The binder covered a patch on BrxF, a P-loop-containing protein of the BREX-3 system from Bacillaceae, where short helices, neighbouring loops and a little strand present a mixture of charged, polar and greasy side chains.

The target sequence: MEDTLLYKIESELKSIHMRRHQLLFVVSESFNRDISFIAKQIGIPNINLNYELSKVLKNIPAKKRHRNVSNSLKQIVREKNSTILVIDHIEILYDPQLQQDPVALLEDISRNYTLIVSWSGKTNGENLVYADQDHVEYYKRDKTDGVILSQ

The starting design, a 91-residue minibinder: MNEYLKARRIFSSIEKAIKNAENNDELYKVAEKIYKLLKKLSKEDKELEKKFKEYFEELKKSEFSEELVDKLVELFAEVKAEFYIELGERN

Modelled complex:
Amino acid sequence: MEDTLLYKIESELKSIHMRRHQLLFVVSESFNRDISFIAKQIGIPNINLNYELSKVLKNIPAKKRHRNVSNSLKQIVREKNSTILVIDHIEILYDPQLQQDPVALLEDISRNYTLIVSWSGKTNGENLVYADQDHVEYYKRDKTDGVILSQ
Amino acid sequence: MNEYLKARRIFSSIEKAIKNAENNDELYKVAEKIYKLLKKLSKEDKELEKKFKEYFEELKKSEFSEELVDKLVELFAEVKAEFYIELGERN
Repeated sequence: MEDTLLYKIESELKSIHMRRHQLLFVVSESFNRDISFIAKQIGIPNINLNYELSKVLKNIPAKKRHRNVSNSLKQIVREKNSTILVIDHIEILYDPQLQQDPVALLEDISRNYTLIVSWSGKTNGENLVYADQDHVEYYKRDKTDGVILSQ
Repeated sequence: MNEYLKARRIFSSIEKAIKNAENNDELYKVAEKIYKLLKKLSKEDKELEKKFKEYFEELKKSEFSEELVDKLVELFAEVKAEFYIELGERN
């Protein structure tokens, strides 16, 4: 299966630089794979966002963290010194205290960087969903300019 | 590996409980849950443990207030960050 997933990602990457939002969501449940191996195969940086964002935000009082997420993420991305990156483990972005729209945040960054992002939730082919509707962390984006790879 | 998803489920329950807390007894119960999470971390954090003990004492001596809720949110944010970091260091 890694050959199939890698092939599909490489195929999408051929045209992604032409898009306003250079964003590819890999719905990991559909592929039963962590996408960190993709970063190794292509030879590009991998970001564990839960880890890297937590290290930066822990030094900021909790009430102020929501104001610093976008800038902190942009700095993390810039410091990788690459225009193409894998972003894995994004669950911190669902934390209600951070008050983020994960897809909008990633779309904004993807104007200047090609992002291959692991999505741990679900899709119907057009939307991106995390958690069930009754869950406090429920998130749904009906449509994104990003490319969704689910099969 | 779904360790981050398992952590988020626990964190979400606590986040909901903090939001719904209306008295110091409810805050105390939530703080106990968070303290148990702190004790599960592989690194001992005596300074943070002391902050929890002081918070428990403050709950016994003070009336319910937004300040007490804000303090618990801050303590929880410290614990959440350490969990994300520890899980990331295992990989």

Every structure described here, and every judgement about binding, was computed rather than measured.

At the start, the binder's first helix lay against target E91, D95 and E137, while its fourth ran along the stretch from N50 to R65. Each trial altered the incumbent, the best design up to that point, and was compared with it.

The first trial combined E15Y, V73F and E74D. Binder E15 had sat near the like charges of target D95 and E137, V73 had grazed A62 and Q97, and E74 had rested on P61 and A62, hydrogen-bonding to the latter's backbone. Computed binding went up, and this design became the incumbent. Y15 lay against target P96, Q97 and V136, F73 leaned on Q97 and hydrogen-bonded to it through its own backbone, and D74 formed a salt bridge with K63. Trading repulsion for ring packing plausibly helped, though no single change could claim the gain.

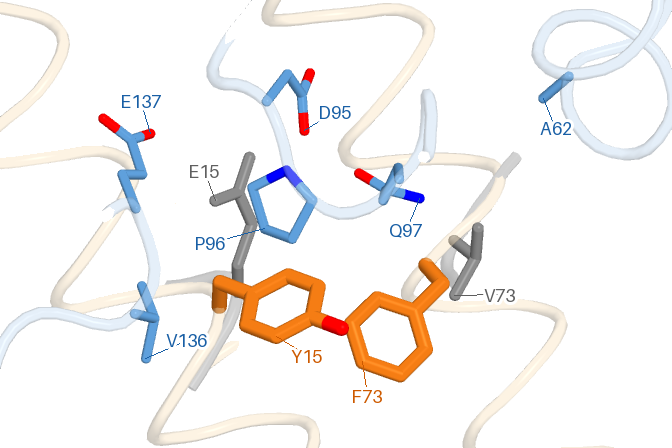
E15Y and V73F near target D95, P96, Q97, V136 and E137, with old side chains gray, new ones orange and target residues blue. The close-ups each come from a single predicted structure, whose polar contacts are dashed; only those that persist from model to model count as bonds in the text.

Trial 2 made the change K80L, at a lysine that paired with target D95 and hydrogen-bonded to Q97. Computed binding went down. Leucine hardly reached D95, and the binder also lost its F73 hydrogen bond and D74 salt bridge. This polar spot seemed to need the lysine's charged tip.

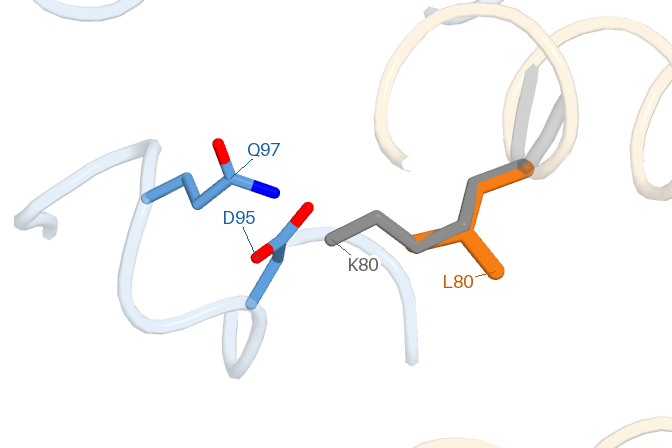
K80L beside target D95 and Q97.

F76N, A81M and Y84H came together in trial 3. Binder F76 had brushed target Q97, A81 had been just within reach of S54, K58 and R65, and Y84 had covered N50 and I92. The set lowered computed binding. M81 filled in against target S54, L57, K58 and R65, and H84 added a hydrogen bond to S54, but N76 held no lasting contact and the hydrogen bonds from binder A77 and K80 disappeared. The methionine may have crowded its neighbours.

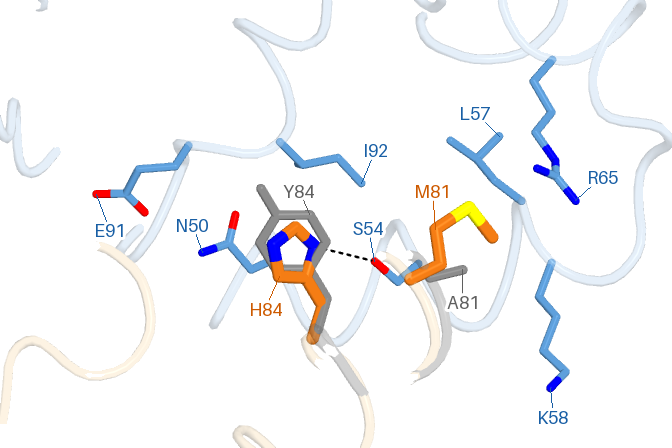
Y84H and A81M among target N50, S54, L57, K58, R65 and I92.

Trial 4 tested Y4L, F73Q and K80Y. Binder Y4 had hydrogen-bonded to target N48 and nestled against N50, H89 and E91, F73 had held Q97, and K80 had linked D95 and Q97. Computed binding fell steeply. L4 lost touch with the target and Q73 nearly did, while Y80 lay on D95 and hydrogen-bonded to E137. Losing the lysine's salt bridge probably contributed, as in trial 2.

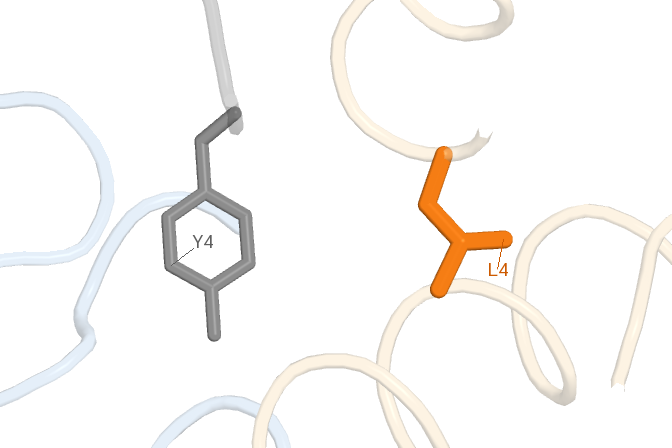
Y4L, with the old binder overlaid on the new pose and no target residue near enough to draw.

In trial 5, E54K reversed a charge on the binder's third helix, where the glutamate had no persistent target contact. Computed binding held level, and the incumbent stayed. The lysine was equally detached, presumably leaving the interface indifferent.

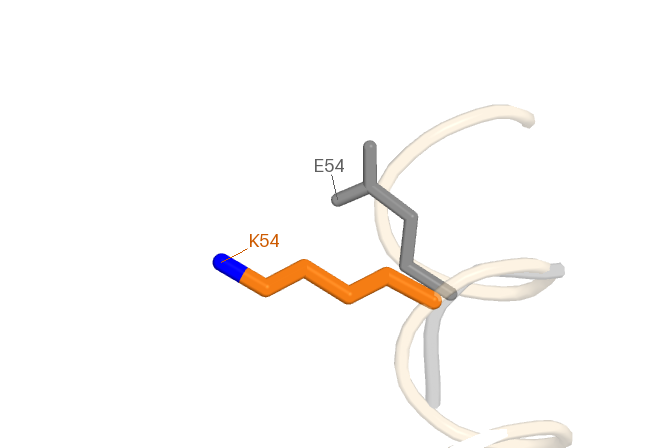
E54K, with no target residue close enough to show.

Trial 6 introduced A77R, at an alanine whose backbone hydrogen-bonded to target R65. The result was a large drop in computed binding. The arginine reached target D95, but the binder shifted, breaking its R8 salt bridge to E137 and pulling Y15 off Q97 and K16 off V136. The position probably lacked room for so long a side chain.

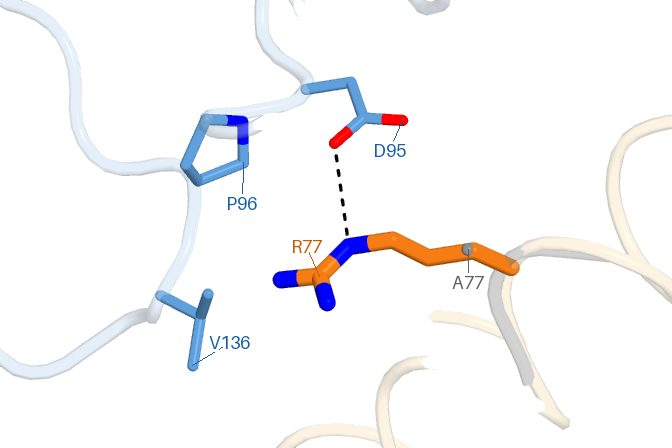
A77R near target D95, P96 and V136, with the old binder overlaid on the new pose.

With E89D, trial 7 shortened a glutamate that rested on target Y51. Computed binding scarcely moved, and the change was not kept. The aspartate still touched Y51 and added a hydrogen bond to it, perhaps offset by binder R8 losing E91 and E137.

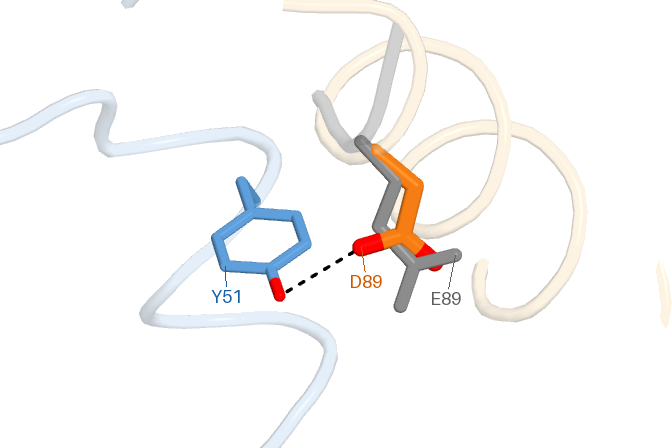
E89D next to target Y51.

Trial 8 grouped F73Y, E78H and A81K. Binder F73 had engaged target Q97, whereas E78 had only skimmed R65, and A81 had skimmed S54, K58 and R65. Computed binding went down sharply. K81 bonded to target D95 and Q97 but came near the positive R65, Y73 moved to V136, and H78 remained marginal. The pose shifted, taking Y15 off P96 and Q97. Bulk and charge at 81 were plausible culprits, though neither was tested alone.

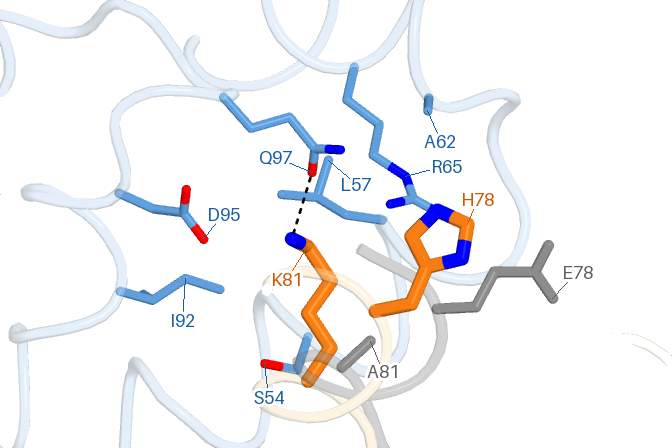
A81K and E78H near target S54, L57, A62, R65, D95 and Q97.

Y15R, in trial 9, replaced the ring lying across target P96, Q97 and V136. Computed binding ended far below the incumbent's. Arginine kept only P96, and binder K16 let go of V136. Despite the acids nearby, this patch apparently valued a flat packing surface over positive charge.

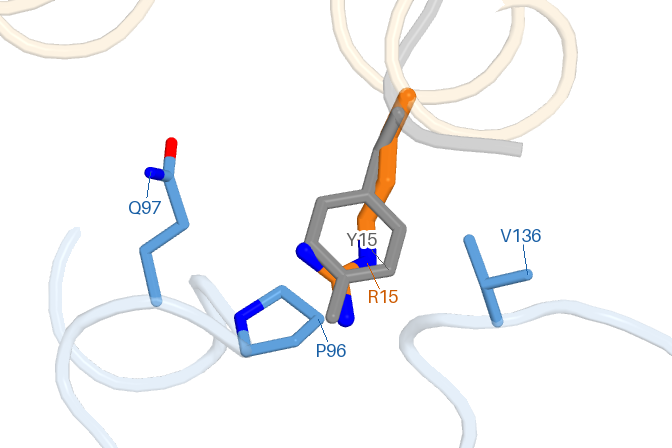
Y15R against target P96, Q97 and V136.

Trial 10 brought together Y4L, L5Y and I85Y. Binder Y4 had contacted target N48, N50, H89 and E91, L5 had touched E91 and Y130, and I85 had sat among Y51, S54, K55 and K58. Computed binding was essentially unchanged, so the incumbent stood. L4 and Y5 both found target F31, and Y85 retained much the same neighbours as the isoleucine. New packing may have compensated for old, and Y4L was evidently tolerable in this company.

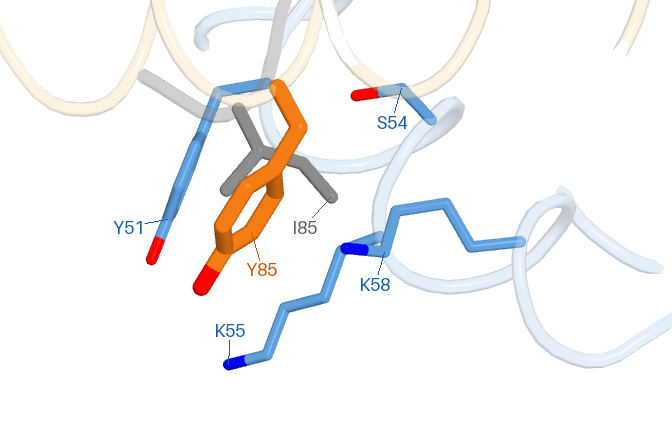
I85Y among target Y51, S54, K55 and K58.

In trial 11 the changes were S12L, E26D and K80L. Binder S12 had touched target E137, E26 had been off the interface, and K80 had bonded to D95 and Q97. Down went computed binding, by a wide margin. L12 spread over target H135, V136 and E137, D26 stayed out of contact, and L80 repeated the losses of trial 2. The steeper fall hinted at a further cost, which the contacts did not explain.

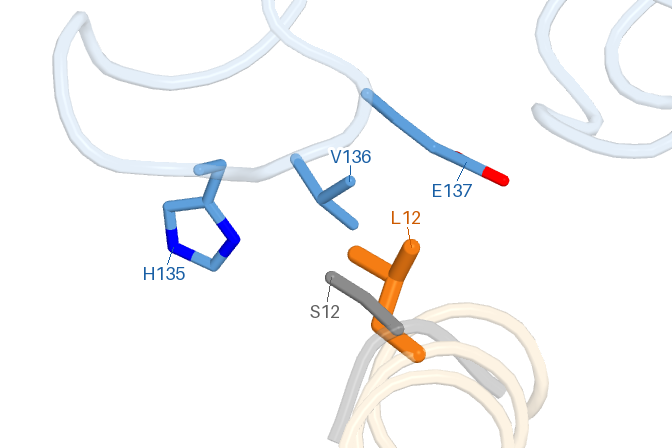
S12L beside target H135, V136 and E137.

Trial 12 tried N2K, at a loop residue that just grazed target E91. It made no real difference to computed binding and was set aside. The lysine found no stable partner, as might be expected of a flexible chain end.

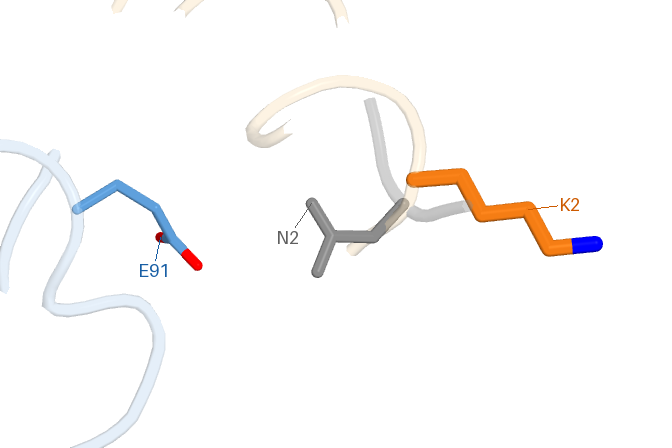
N2K near target E91.

Y4T, in trial 13, removed the ring that met target N48, N50, H89 and E91. Computed binding stayed about where it was, as did the incumbent. Threonine touched only E91, while binder S12 picked up H135 and K16 the backbone of D134. For all its contacts, the tyrosine appeared dispensable.

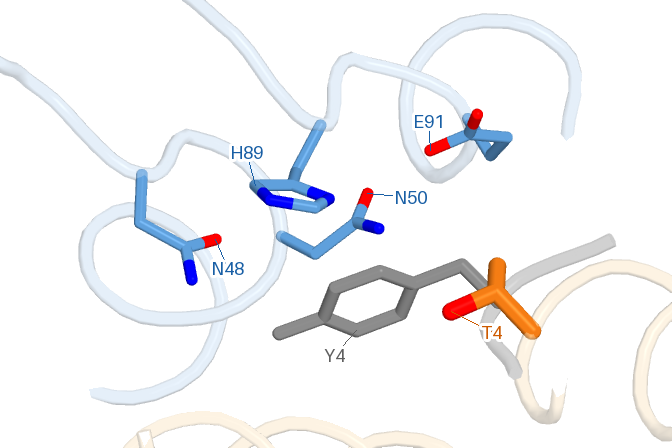
Y4T with target N48, N50, H89 and E91.

Trial 14 combined L5F, Y15H and F73L. Binder L5 had lain on target E91 and Y130, Y15 on P96, Q97 and V136, and F73 on Q97. Computed binding neither rose nor fell appreciably, and none was adopted. F5 turned to target F31 and S120, H15 kept P96 and V136, and L73 preserved the backbone hydrogen bond to Q97. A smaller ring at 15 seemed able to do much of the tyrosine's work.

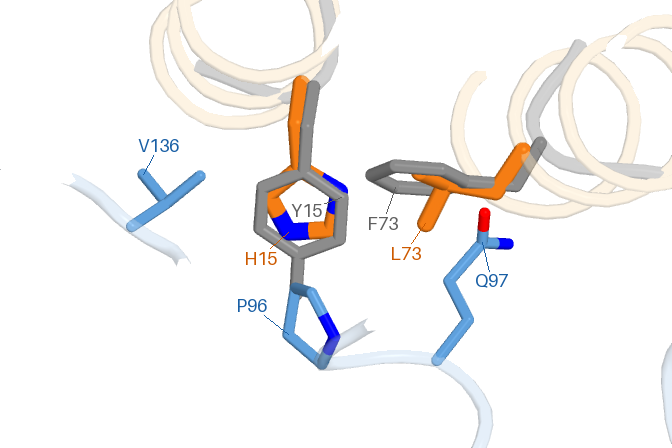
Y15H and F73L near target P96, Q97 and V136.

Trial 15 made the change Y84Q, at the tyrosine covering target N50 and I92. Computed binding rose, giving a new incumbent. Glutamine touched only N50, but on the first helix binder R9 gained a salt bridge to target D132, and both R9 and S12 settled against H135. Removing the ring may have let the whole binder seat more comfortably.

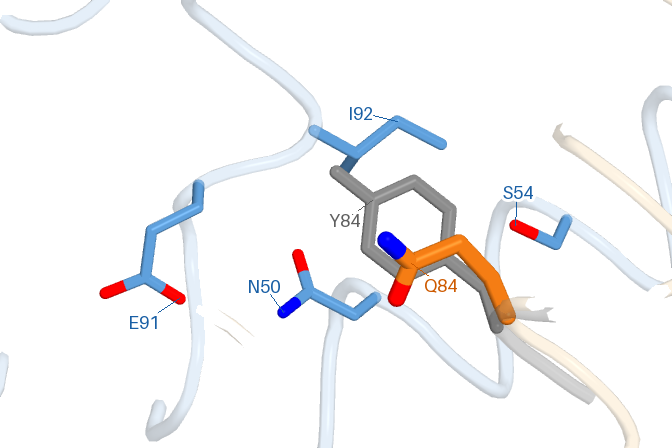
Y84Q near target N50, S54, E91 and I92.

F11Y, E78F and Q84Y made up trial 16. Binder F11 had no regular target contact, E78 had brushed R65, and Q84 had rested on N50. Computed binding dropped a long way. Y11 stayed clear of the target, F78 only skimmed K58, N59, I60 and R65, and Y84 regained I92, while binder R8 lost D95 and R9 lost H135. Restoring the ring probably undid the previous gain, and F78 may have added to the damage.

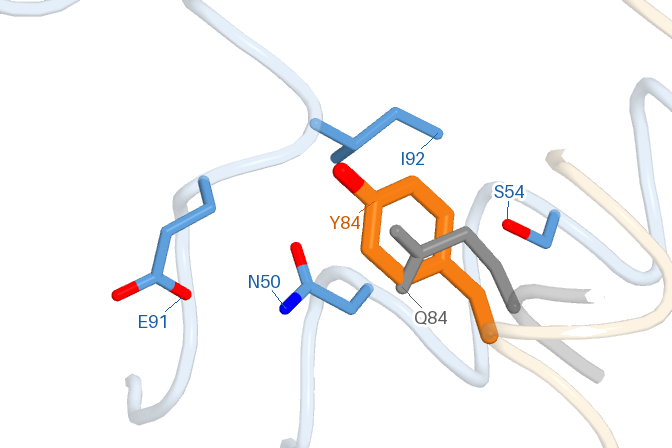
Q84Y near target N50, S54, E91 and I92.

Trial 17 took F11Y alone, at the phenylalanine that did not engage the target. Computed binding was about the same, and the incumbent remained. The tyrosine made no steady contact either, suggesting that the fall in trial 16 came from the changes at 78 and 84.

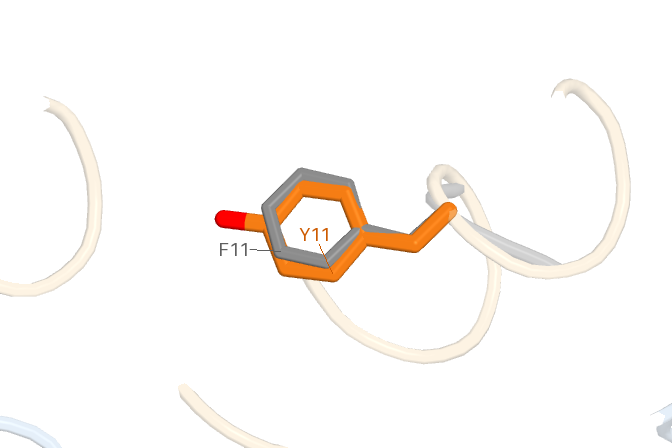
F11Y, with no target residue within drawing range.

The best design overall came from trial 15 and carried E15Y, V73F, E74D and Y84Q. Its computed binding was higher than the starting design's, and its interface was predicted with confidence.

The final sequence: MNEYLKARRIFSSIYKAIKNAENNDELYKVAEKIYKLLKKLSKEDKELEKKFKEYFEELKKSEFSEELVDKLFDLFAEVKAEFQIELGERN

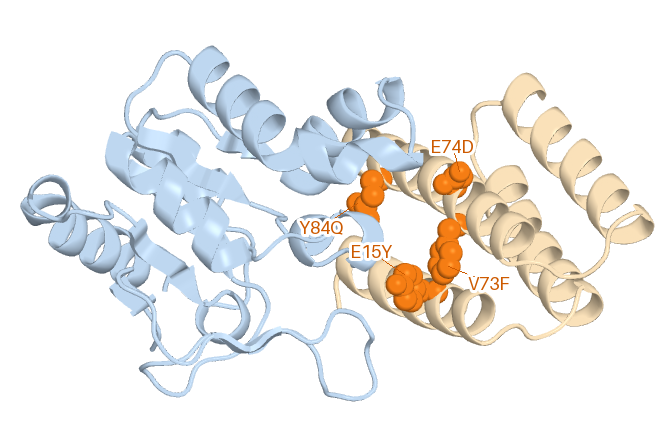
The final complex, with the target pale blue, the binder pale orange and side chains that differ from the start as orange spheres.

For this target, the predictions favored a lysine at binder position 80 to meet target D95 and Q97, and a ring at 15 over P96 and V136. They preferred glutamine to tyrosine at 84, beside target N50, and alanine to arginine at 77. Keeping 81 and 12 small also looked prudent, although larger residues there were tried only alongside other changes. Supporting contacts in the best model came from binder R8 and R9 against target D95, E137 and D132, from D74 and E82 against K63 and K58, and from I85 on the helix bearing Y51. Binder positions 2, 4, 11, 54 and 89 tolerated the single changes tried. The predictions argued against removing the charge at 80, putting arginine at 15, or adding a long side chain whose new salt bridge came at the price of the binder's seating.